Nanobody variants against a Vibrio STAS/SEC14 domain-containing protein

The starting design was a 115-residue nanobody, modelled with its CDR2 and CDR3 loops against strands and a helix of a STAS/SEC14 domain-containing protein from Vibrio. All structures and outcomes here were computed, not measured. Numbering is sequential along each chain rather than by an antibody scheme.

Target sequence: MITHGITIGLERTDNEVFVSIKAIGKLTHDDYKRLVPMLDSVLEKVEDPKVRVLFDATDFQGWELRAAWDDLKIGISHGSVFDKVALLGSHKWQDVAAKVSNWFMNGEVRSFHEQDEALKWLLS

Starting design: QLQLVESGGGLVQAGGSMRLSCAASRNIDGYAVGWHRQAPGKQRELVAKILGTRISYADSVKGRFTISRDNTKNTVYLQMNSLKVEDTAVYYCAANLLLGETVYWGQGTQVTVSS

Co-folded model of the target and the binder:
Amino acid sequence: MITHGITIGLERTDNEVFVSIKAIGKLTHDDYKRLVPMLDSVLEKVEDPKVRVLFDATDFQGWELRAAWDDLKIGISHGSVFDKVALLGSHKWQDVAAKVSNWFMNGEVRSFHEQDEALKWLLS
Amino acid sequence: QLQLVESGGGLVQAGGSMRLSCAASRNIDGYAVGWHRQAPGKQRELVAKILGTRISYADSVKGRFTISRDNTKNTVYLQMNSLKVEDTAVYYCAANLLLGETVYWGQGTQVTVSS
Repeated sequence: MITHGITIGLERTDNEVFVSIKAIGKLTHDDYKRLVPMLDSVLEKVEDPKVRVLFDATDFQGWELRAAWDDLKIGISHGSVFDKVALLGSHKWQDVAAKVSNWFMNGEVRSFHEQDEALKWLLS
Repeated sequence: QLQLVESGGGLVQAGGSMRLSCAASRNIDGYAVGWHRQAPGKQRELVAKILGTRISYADSVKGRFTISRDNTKNTVYLQMNSLKVEDTAVYYCAANLLLGETVYWGQGTQVTVSS
């Protein structure tokens, strides 16, 4: 189990891509620099899909170089459109929710305390 | 913890039909549920997958197999029509919570298609 970092998972259907982004521990500057390239790599072969994201902050503990994370934009890679972003966490909601909402410029963003409700919404 | 139990396998003549069932021990609304198969000497392969209302099939079974679910019974079905000898395999039900890391497997059910 890693002590800090970001993991990205993917699950596909014919017309949609579901992506998990899990933030673990205190995120470092290296984690910041890797996030967009990792996400772009995951999505590079996906053409014109709806992208739905689970941002899992349940093991998140903070930010190194906090100001850099304010400026992060997860832009549209070739043809990808973010449709829904579910923010999952149990504390420190305001800071995480505000930053993550700013990262995803398109699509609907909602906050959840329970994984089941987040996933149900992502599937709706 | 999710437990999966397959049933419905057996012997069937080529051209025939068979329905497999995968009963889950709890509600599976947020789960991707798939049927996999493993023929002797071959790697296990995904045959069909259902996630909510989303359905996908392997090319080798499109038009012949239909996956469905009954949420009131926490059960996923695989209807197999126009069966071929090459469909002979052990069929496994597998499920994972959407984007979850853990995959739960059933014990498998043998399907044998005779010519």

In CDR2, Lys49 and Arg54 formed salt bridges with target Glu11 and Glu16, respectively, and Leu51 rested on target Leu123. In CDR3, Leu97 lay against the target's helix, Leu99 lay on its strands, and Leu98 spanned the two.

1. Lys49Glu and Arg54Ser replaced the residues paired with target Glu11 and Glu16. Following these edits, the complex was predicted to be far less stable than with the starting design. No reliable pose emerged. Removing both salt bridges and setting an acid near target Glu11 probably spoiled the charge match.

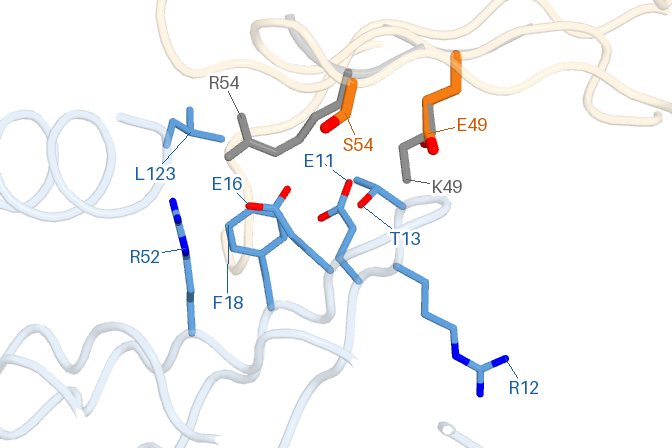
Lys49Glu and Arg54Ser overlaid on the earlier pose near target Glu11 and Glu16, with old side chains gray, new ones orange and target residues blue. Each close-up shows one of several predicted models, with close polar atoms joined by dashes; the discussion ignores those that don't recur across predictions.

2. Leu51Tyr and Leu98Met changed two leucines touching target Leu123; Leu98 also met target Glu11, Phe18 and Leu119. In the prediction, the pair appeared to compromise binding severely and was dropped. The binder's placement was uncertain. This hydrophobic patch may suit leucine better than a bulky ring or a flexible chain.

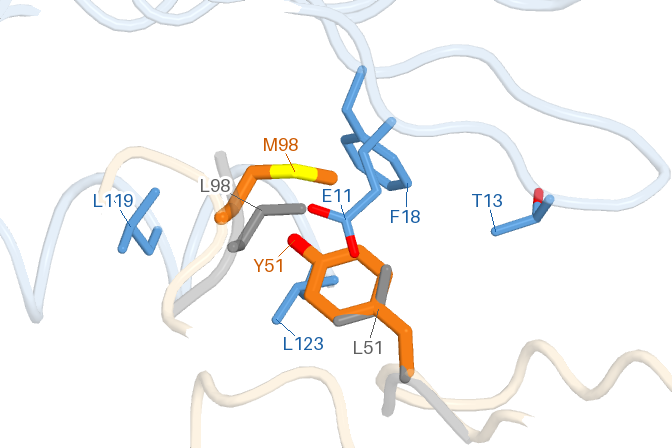
Leu51Tyr and Leu98Met overlaid on the earlier pose near target Phe18, Leu119 and Leu123.

3. Asp29Met and Arg54Met replaced an aspartate that grazed target Leu123 and the arginine that bonded to target Glu16 and the Leu123 backbone. The edits appeared highly detrimental to predicted binding and were not kept. The pose was unresolved. Methionine can mimic arginine's aliphatic stem but not its polar bonds, a plausible cost.

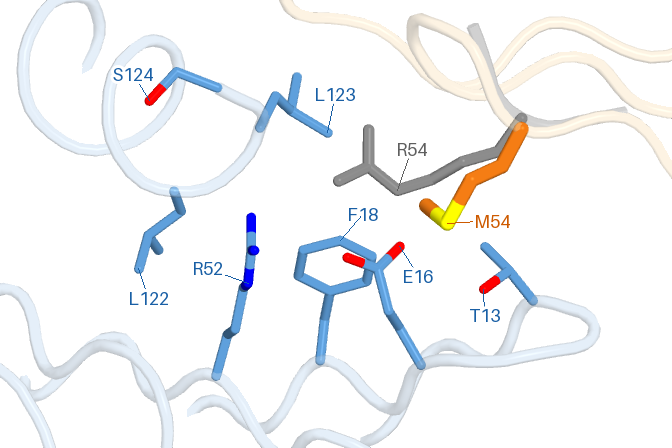
Arg54Met overlaid on the earlier pose near target Glu16, Phe18 and Leu123.

4. Leu51Trp, Asn96Tyr and Leu99Trp introduced three aromatics. Leu51 had touched target Leu123, Asn96 had brushed target Glu11, and Leu99 had nestled among target Leu10, Phe18, Val19, Ser20 and Leu54. The variant behaved in the model as a much poorer binder and was set aside. It found no dependable pose, perhaps because the rings were too large.

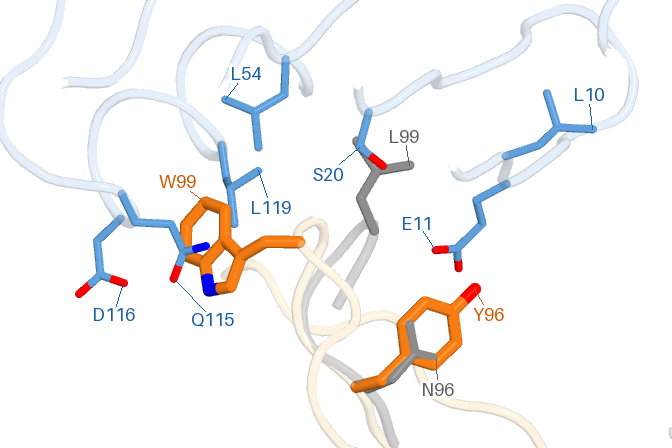
Asn96Tyr and Leu99Trp overlaid on the earlier pose near target Glu11, Ser20 and Leu54.

5. Arg54Trp and Ser56Arg removed the arginine beside target Glu16 and added one at a position with no consistent contact. After these edits, the modelled complex was far less stable, so the start remained the best design so far. With no clear pose, it could only be inferred that a nearby charge did not substitute for Arg54.

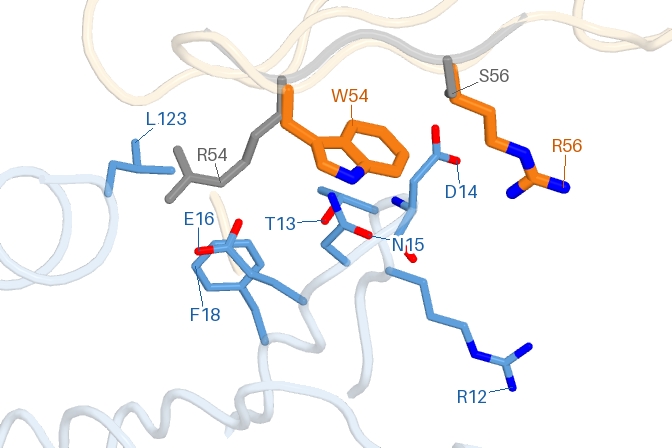
Arg54Trp and Ser56Arg overlaid on the earlier pose near target Thr13, Glu16 and Phe18.

6. Ala32Arg and Leu97Lys replaced a CDR1 alanine that scarcely reached target Glu11 and a leucine lying on target Gln115 and Leu119. As computed, the pair appeared to boost binding greatly and was carried forward. Arg32 formed a salt bridge with target Glu11, while binder Lys49 lost its own. Lys97 still lay on target Leu119, adding a hydrogen bond to Gln115 and a salt bridge with Asp116. Better pairing with the target's acids likely helped, though neither edit was tested alone.

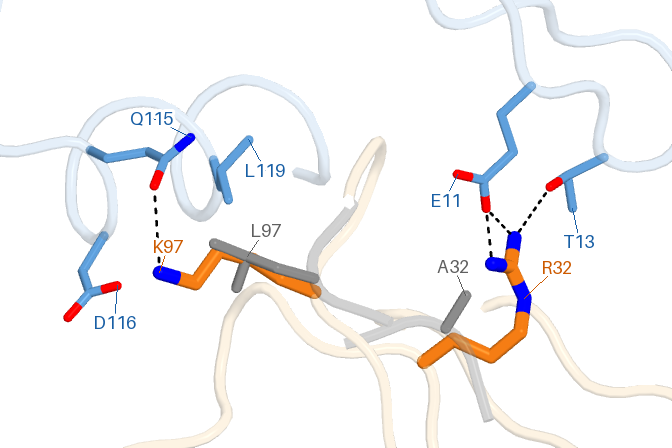
Ala32Arg and Leu97Lys with target Glu11, Gln115, Asp116 and Leu119.

7. Arg26Leu, Arg32Glu and Lys97Pro changed a residue with no lasting contact and the partners of target Glu11 and Asp116. The set appeared strongly detrimental to predicted binding and was dropped. The binder could not be placed reliably. Both salt bridges were presumably lost, and proline may have distorted CDR3.

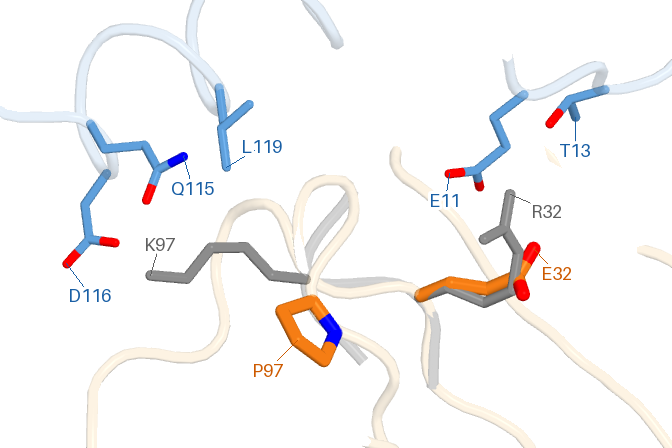
Arg32Glu and Lys97Pro overlaid on the earlier pose near target Glu11 and Asp116.

8. Arg26His and Arg32Tyr replaced one arginine without a steady partner and another paired with target Glu11. The variant was predicted to be a much weaker binder and was not kept. Tyr32 still leaned on target Glu11, while His26 made no regular contact. Touching that acid without offering a positive charge was apparently insufficient.

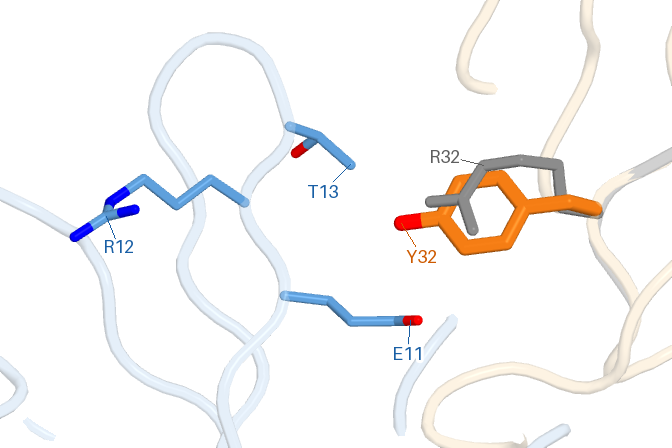
Arg32Tyr with target Glu11, Arg12 and Thr13.

9. Asp29Glu and Arg54Phe altered an aspartate that by now formed a salt bridge with target Lys120, and the arginine holding target Glu16 and Leu123. With these edits, the computed complex was far less stable, and both were discarded. No convincing pose was found. Phenylalanine's lack of polar bonds may have mattered, as may glutamate's extra length.

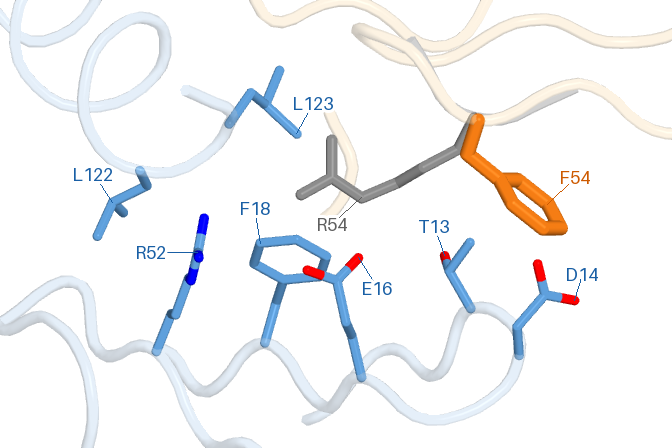
Arg54Phe overlaid on the earlier pose near target Glu16, Phe18 and Leu123.

10. Asp29Gln, Arg54Gln and Leu98Met changed the partners of target Lys120 and Glu16 and the leucine on target Phe18, Leu119 and Leu123. In the model, they appeared to weaken binding sharply and were dropped. The pose was uncertain. Glutamine can hydrogen-bond but is neutral, so lost salt bridges were a likely contributor.

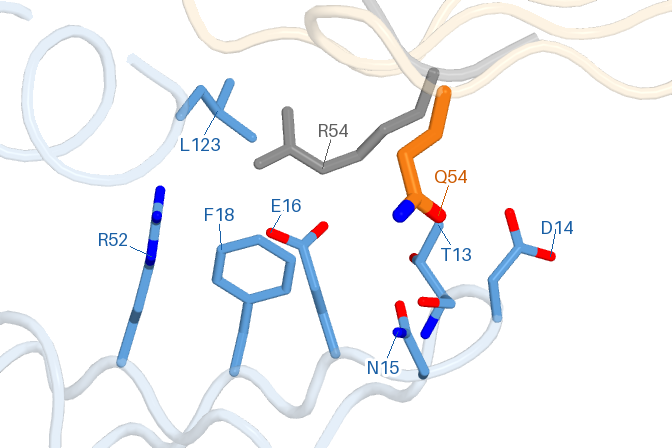
Arg54Gln overlaid on the earlier pose near target Glu16, Arg52 and Leu123.

11. Arg32Lys and Leu98Phe shortened the basic side chain at target Glu11 and enlarged the residue on target Phe18, Leu119 and Leu123. The pair appeared very harmful to predicted binding and was set aside. No trustworthy pose resulted. Charge and hydrophobicity were preserved, which suggested that reach or shape also mattered.

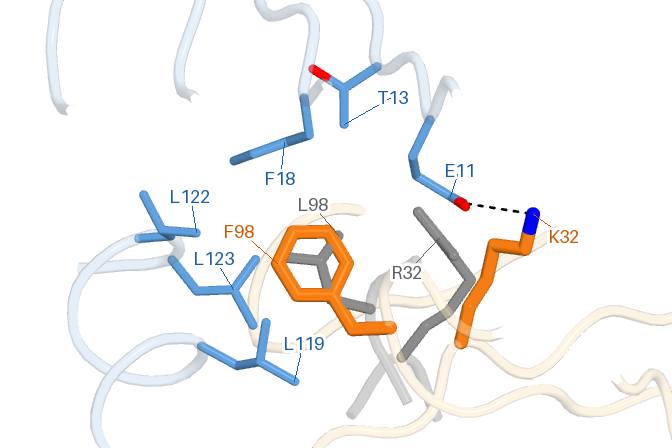
Arg32Lys and Leu98Phe with target Glu11, Phe18, Leu119 and Leu123.

12. Leu51Lys, Arg54Asn and Lys97Ile replaced residues contacting target Leu123, Glu16 and Asp116, respectively. The variant behaved computationally as a severely compromised binder, leaving trial 6 as the best design so far. Its placement was unresolved. Removing two salt bridges and putting a charge beside a hydrophobic residue could each have contributed.

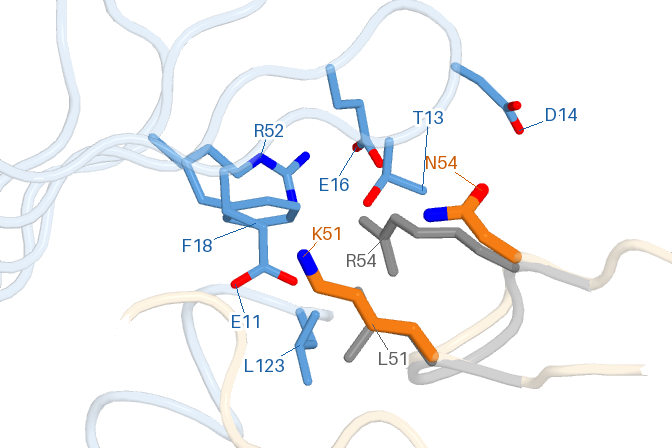
Leu51Lys and Arg54Asn overlaid on the earlier pose near target Glu16 and Leu123.

13. Asn96Arg and Leu99Phe changed an asparagine with no stable contact and the leucine on target Phe18, Val19, Ser20 and Leu54. Following these edits, the complex was predicted to be more stable, and both were carried forward. Arg96 gave target Glu11 another salt bridge. Phe99 retained the leucine's packing and backbone hydrogen bond to target Glu11, and also reached target Leu119. Either addition could have explained the gain.

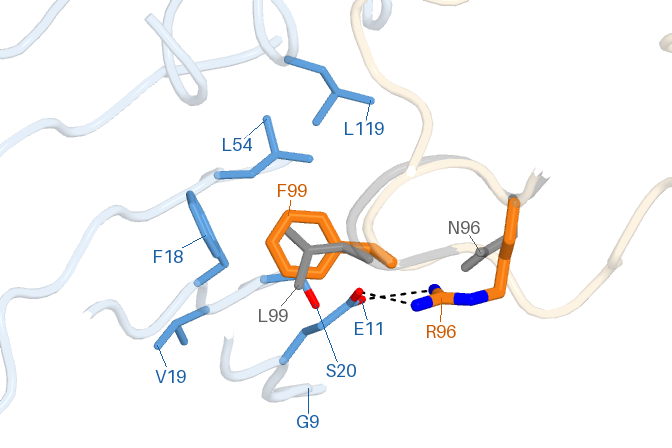
Asn96Arg and Leu99Phe with target Glu11, Phe18, Leu54 and Leu119.

14. Arg26Gly, Arg54Lys and Ile55Val replaced an arginine now paired with target Asp116, the arginine spanning target Thr13, Glu16, Phe18 and Leu123, and an isoleucine without steady contact. As modelled, the set appeared to impair binding greatly and was dropped. Lys54 only skimmed target Asp14 and Glu16, and neither Gly26 nor Val55 engaged the target consistently. Charge alone seemed insufficient at position 54, although losing the Arg26 bridge may also have counted.

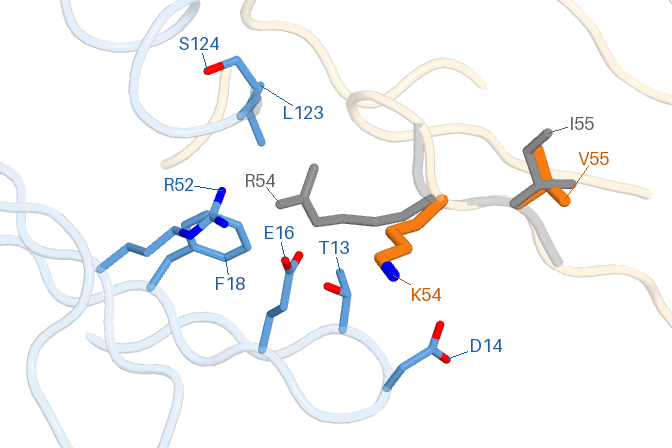
Arg54Lys and Ile55Val with target Asp14, Glu16, Phe18 and Leu123.

15. Gly30Val, Arg32Glu and Phe99Leu changed a glycine just within reach of target Leu119 and Leu123, the arginine bonded to target Glu11 and Thr13, and the phenylalanine on the strands. The set appeared beneficial to predicted binding and was carried forward. Val30 settled against target Leu119, Lys120 and Leu123, while Leu99 kept the strand contacts but not target Leu119. Glu32 sat near the like-charged target Glu11. Valine's packing may have outweighed that repulsion, and unlike in trials 7 and 8, Arg96 was present to pair with the acid.

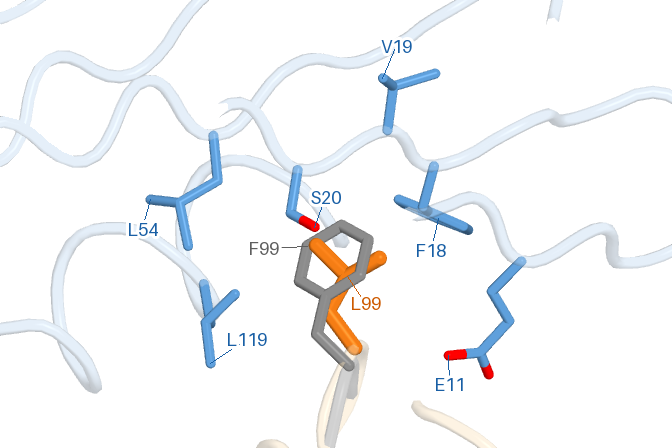
Phe99Leu with target Phe18, Val19, Ser20, Leu54 and Leu119.

16. Arg96Asn and Lys97Leu replaced the salt-bridge partners of target Glu11 and Asp116. The variant behaved in the prediction as a weaker binder and was not kept. Asn96 hardly met target Glu11, Leu97 retained only target Leu119, and binder Asp29 lost its bridge to target Lys120. The missing charge pairs probably accounted for the decline.

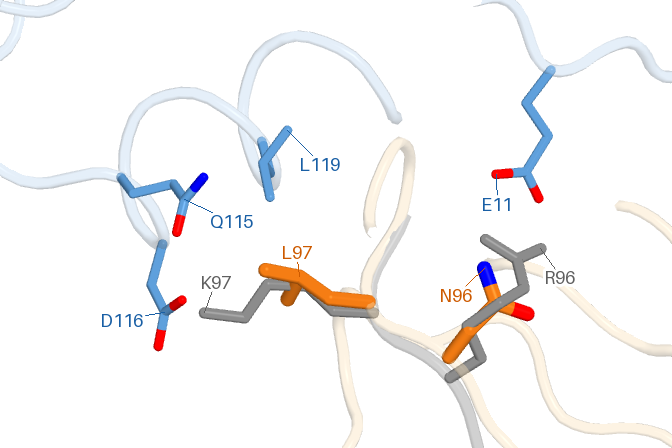
Arg96Asn and Lys97Leu with target Glu11, Gln115, Asp116 and Leu119.

17. Val30Gly and Lys97Leu changed the valine on target Leu119, Lys120 and Leu123 and the lysine bonded to target Gln115 and Asp116. After these edits, the modelled complex was far less stable, and both were discarded. No reliable pose remained. Trial 16 shared Lys97Leu but lost less, suggesting that Val30 mattered more than Arg96 in that background.

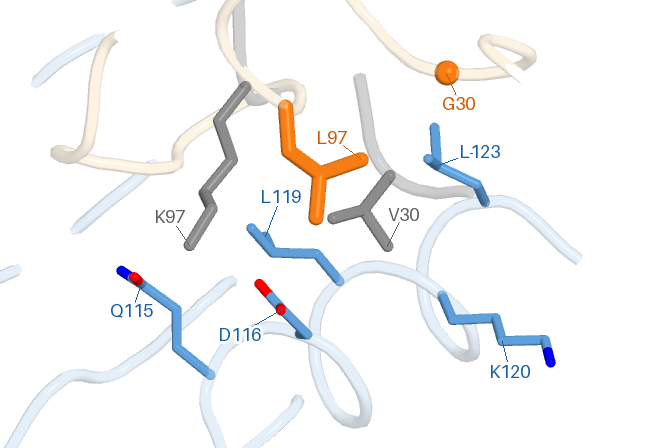
Val30Gly and Lys97Leu with target Asp116, Leu119, Lys120 and Leu123.

The best design overall came from trial 15. It differed from the start by Gly30Val, Ala32Glu, Asn96Arg and Leu97Lys, and was predicted to bind far better, with a confidently modelled interface.

Final design: QLQLVESGGGLVQAGGSMRLSCAASRNIDVYEVGWHRQAPGKQRELVAKILGTRISYADSVKGRFTISRDNTKNTVYLQMNSLKVEDTAVYYCAARKLLGETVYWGQGTQVTVSS

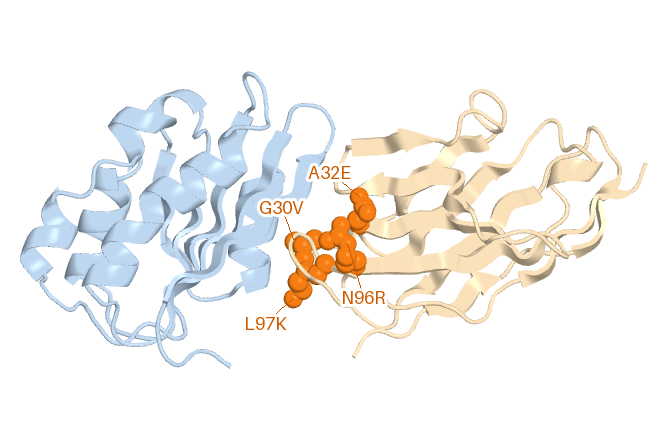
The final complex, with the target pale blue, the binder pale orange and side chains that differ from the start as orange spheres.

The predictions favored a hydrophobic centre bordered by salt bridges, although edits always came in groups, so each position's role remained an inference. At the centre, binder Val30, Leu51 and Leu98 together covered target Phe18, Leu119 and Leu123 with aliphatic side chains. Position 99 accepted leucine or phenylalanine against the strands, its backbone bonding to target Glu11.

Around that centre, the favored pairs were binder Arg54 with target Glu16 and the Leu123 backbone, binder Lys97 with target Asp116, and binder Asp29 with target Lys120. Target Glu11 was best served by an arginine, from position 32 or 96; Glu32 was tolerated alongside Arg96 and Val30 but was never shown to help. The predictions disfavored every variant that replaced Arg54, even with lysine, and every one that replaced Leu51 or Leu98. They also argued against adding several large aromatics at once, leaving target Glu11 without a positive partner, or stripping the helix contacts from binder positions 30 and 97.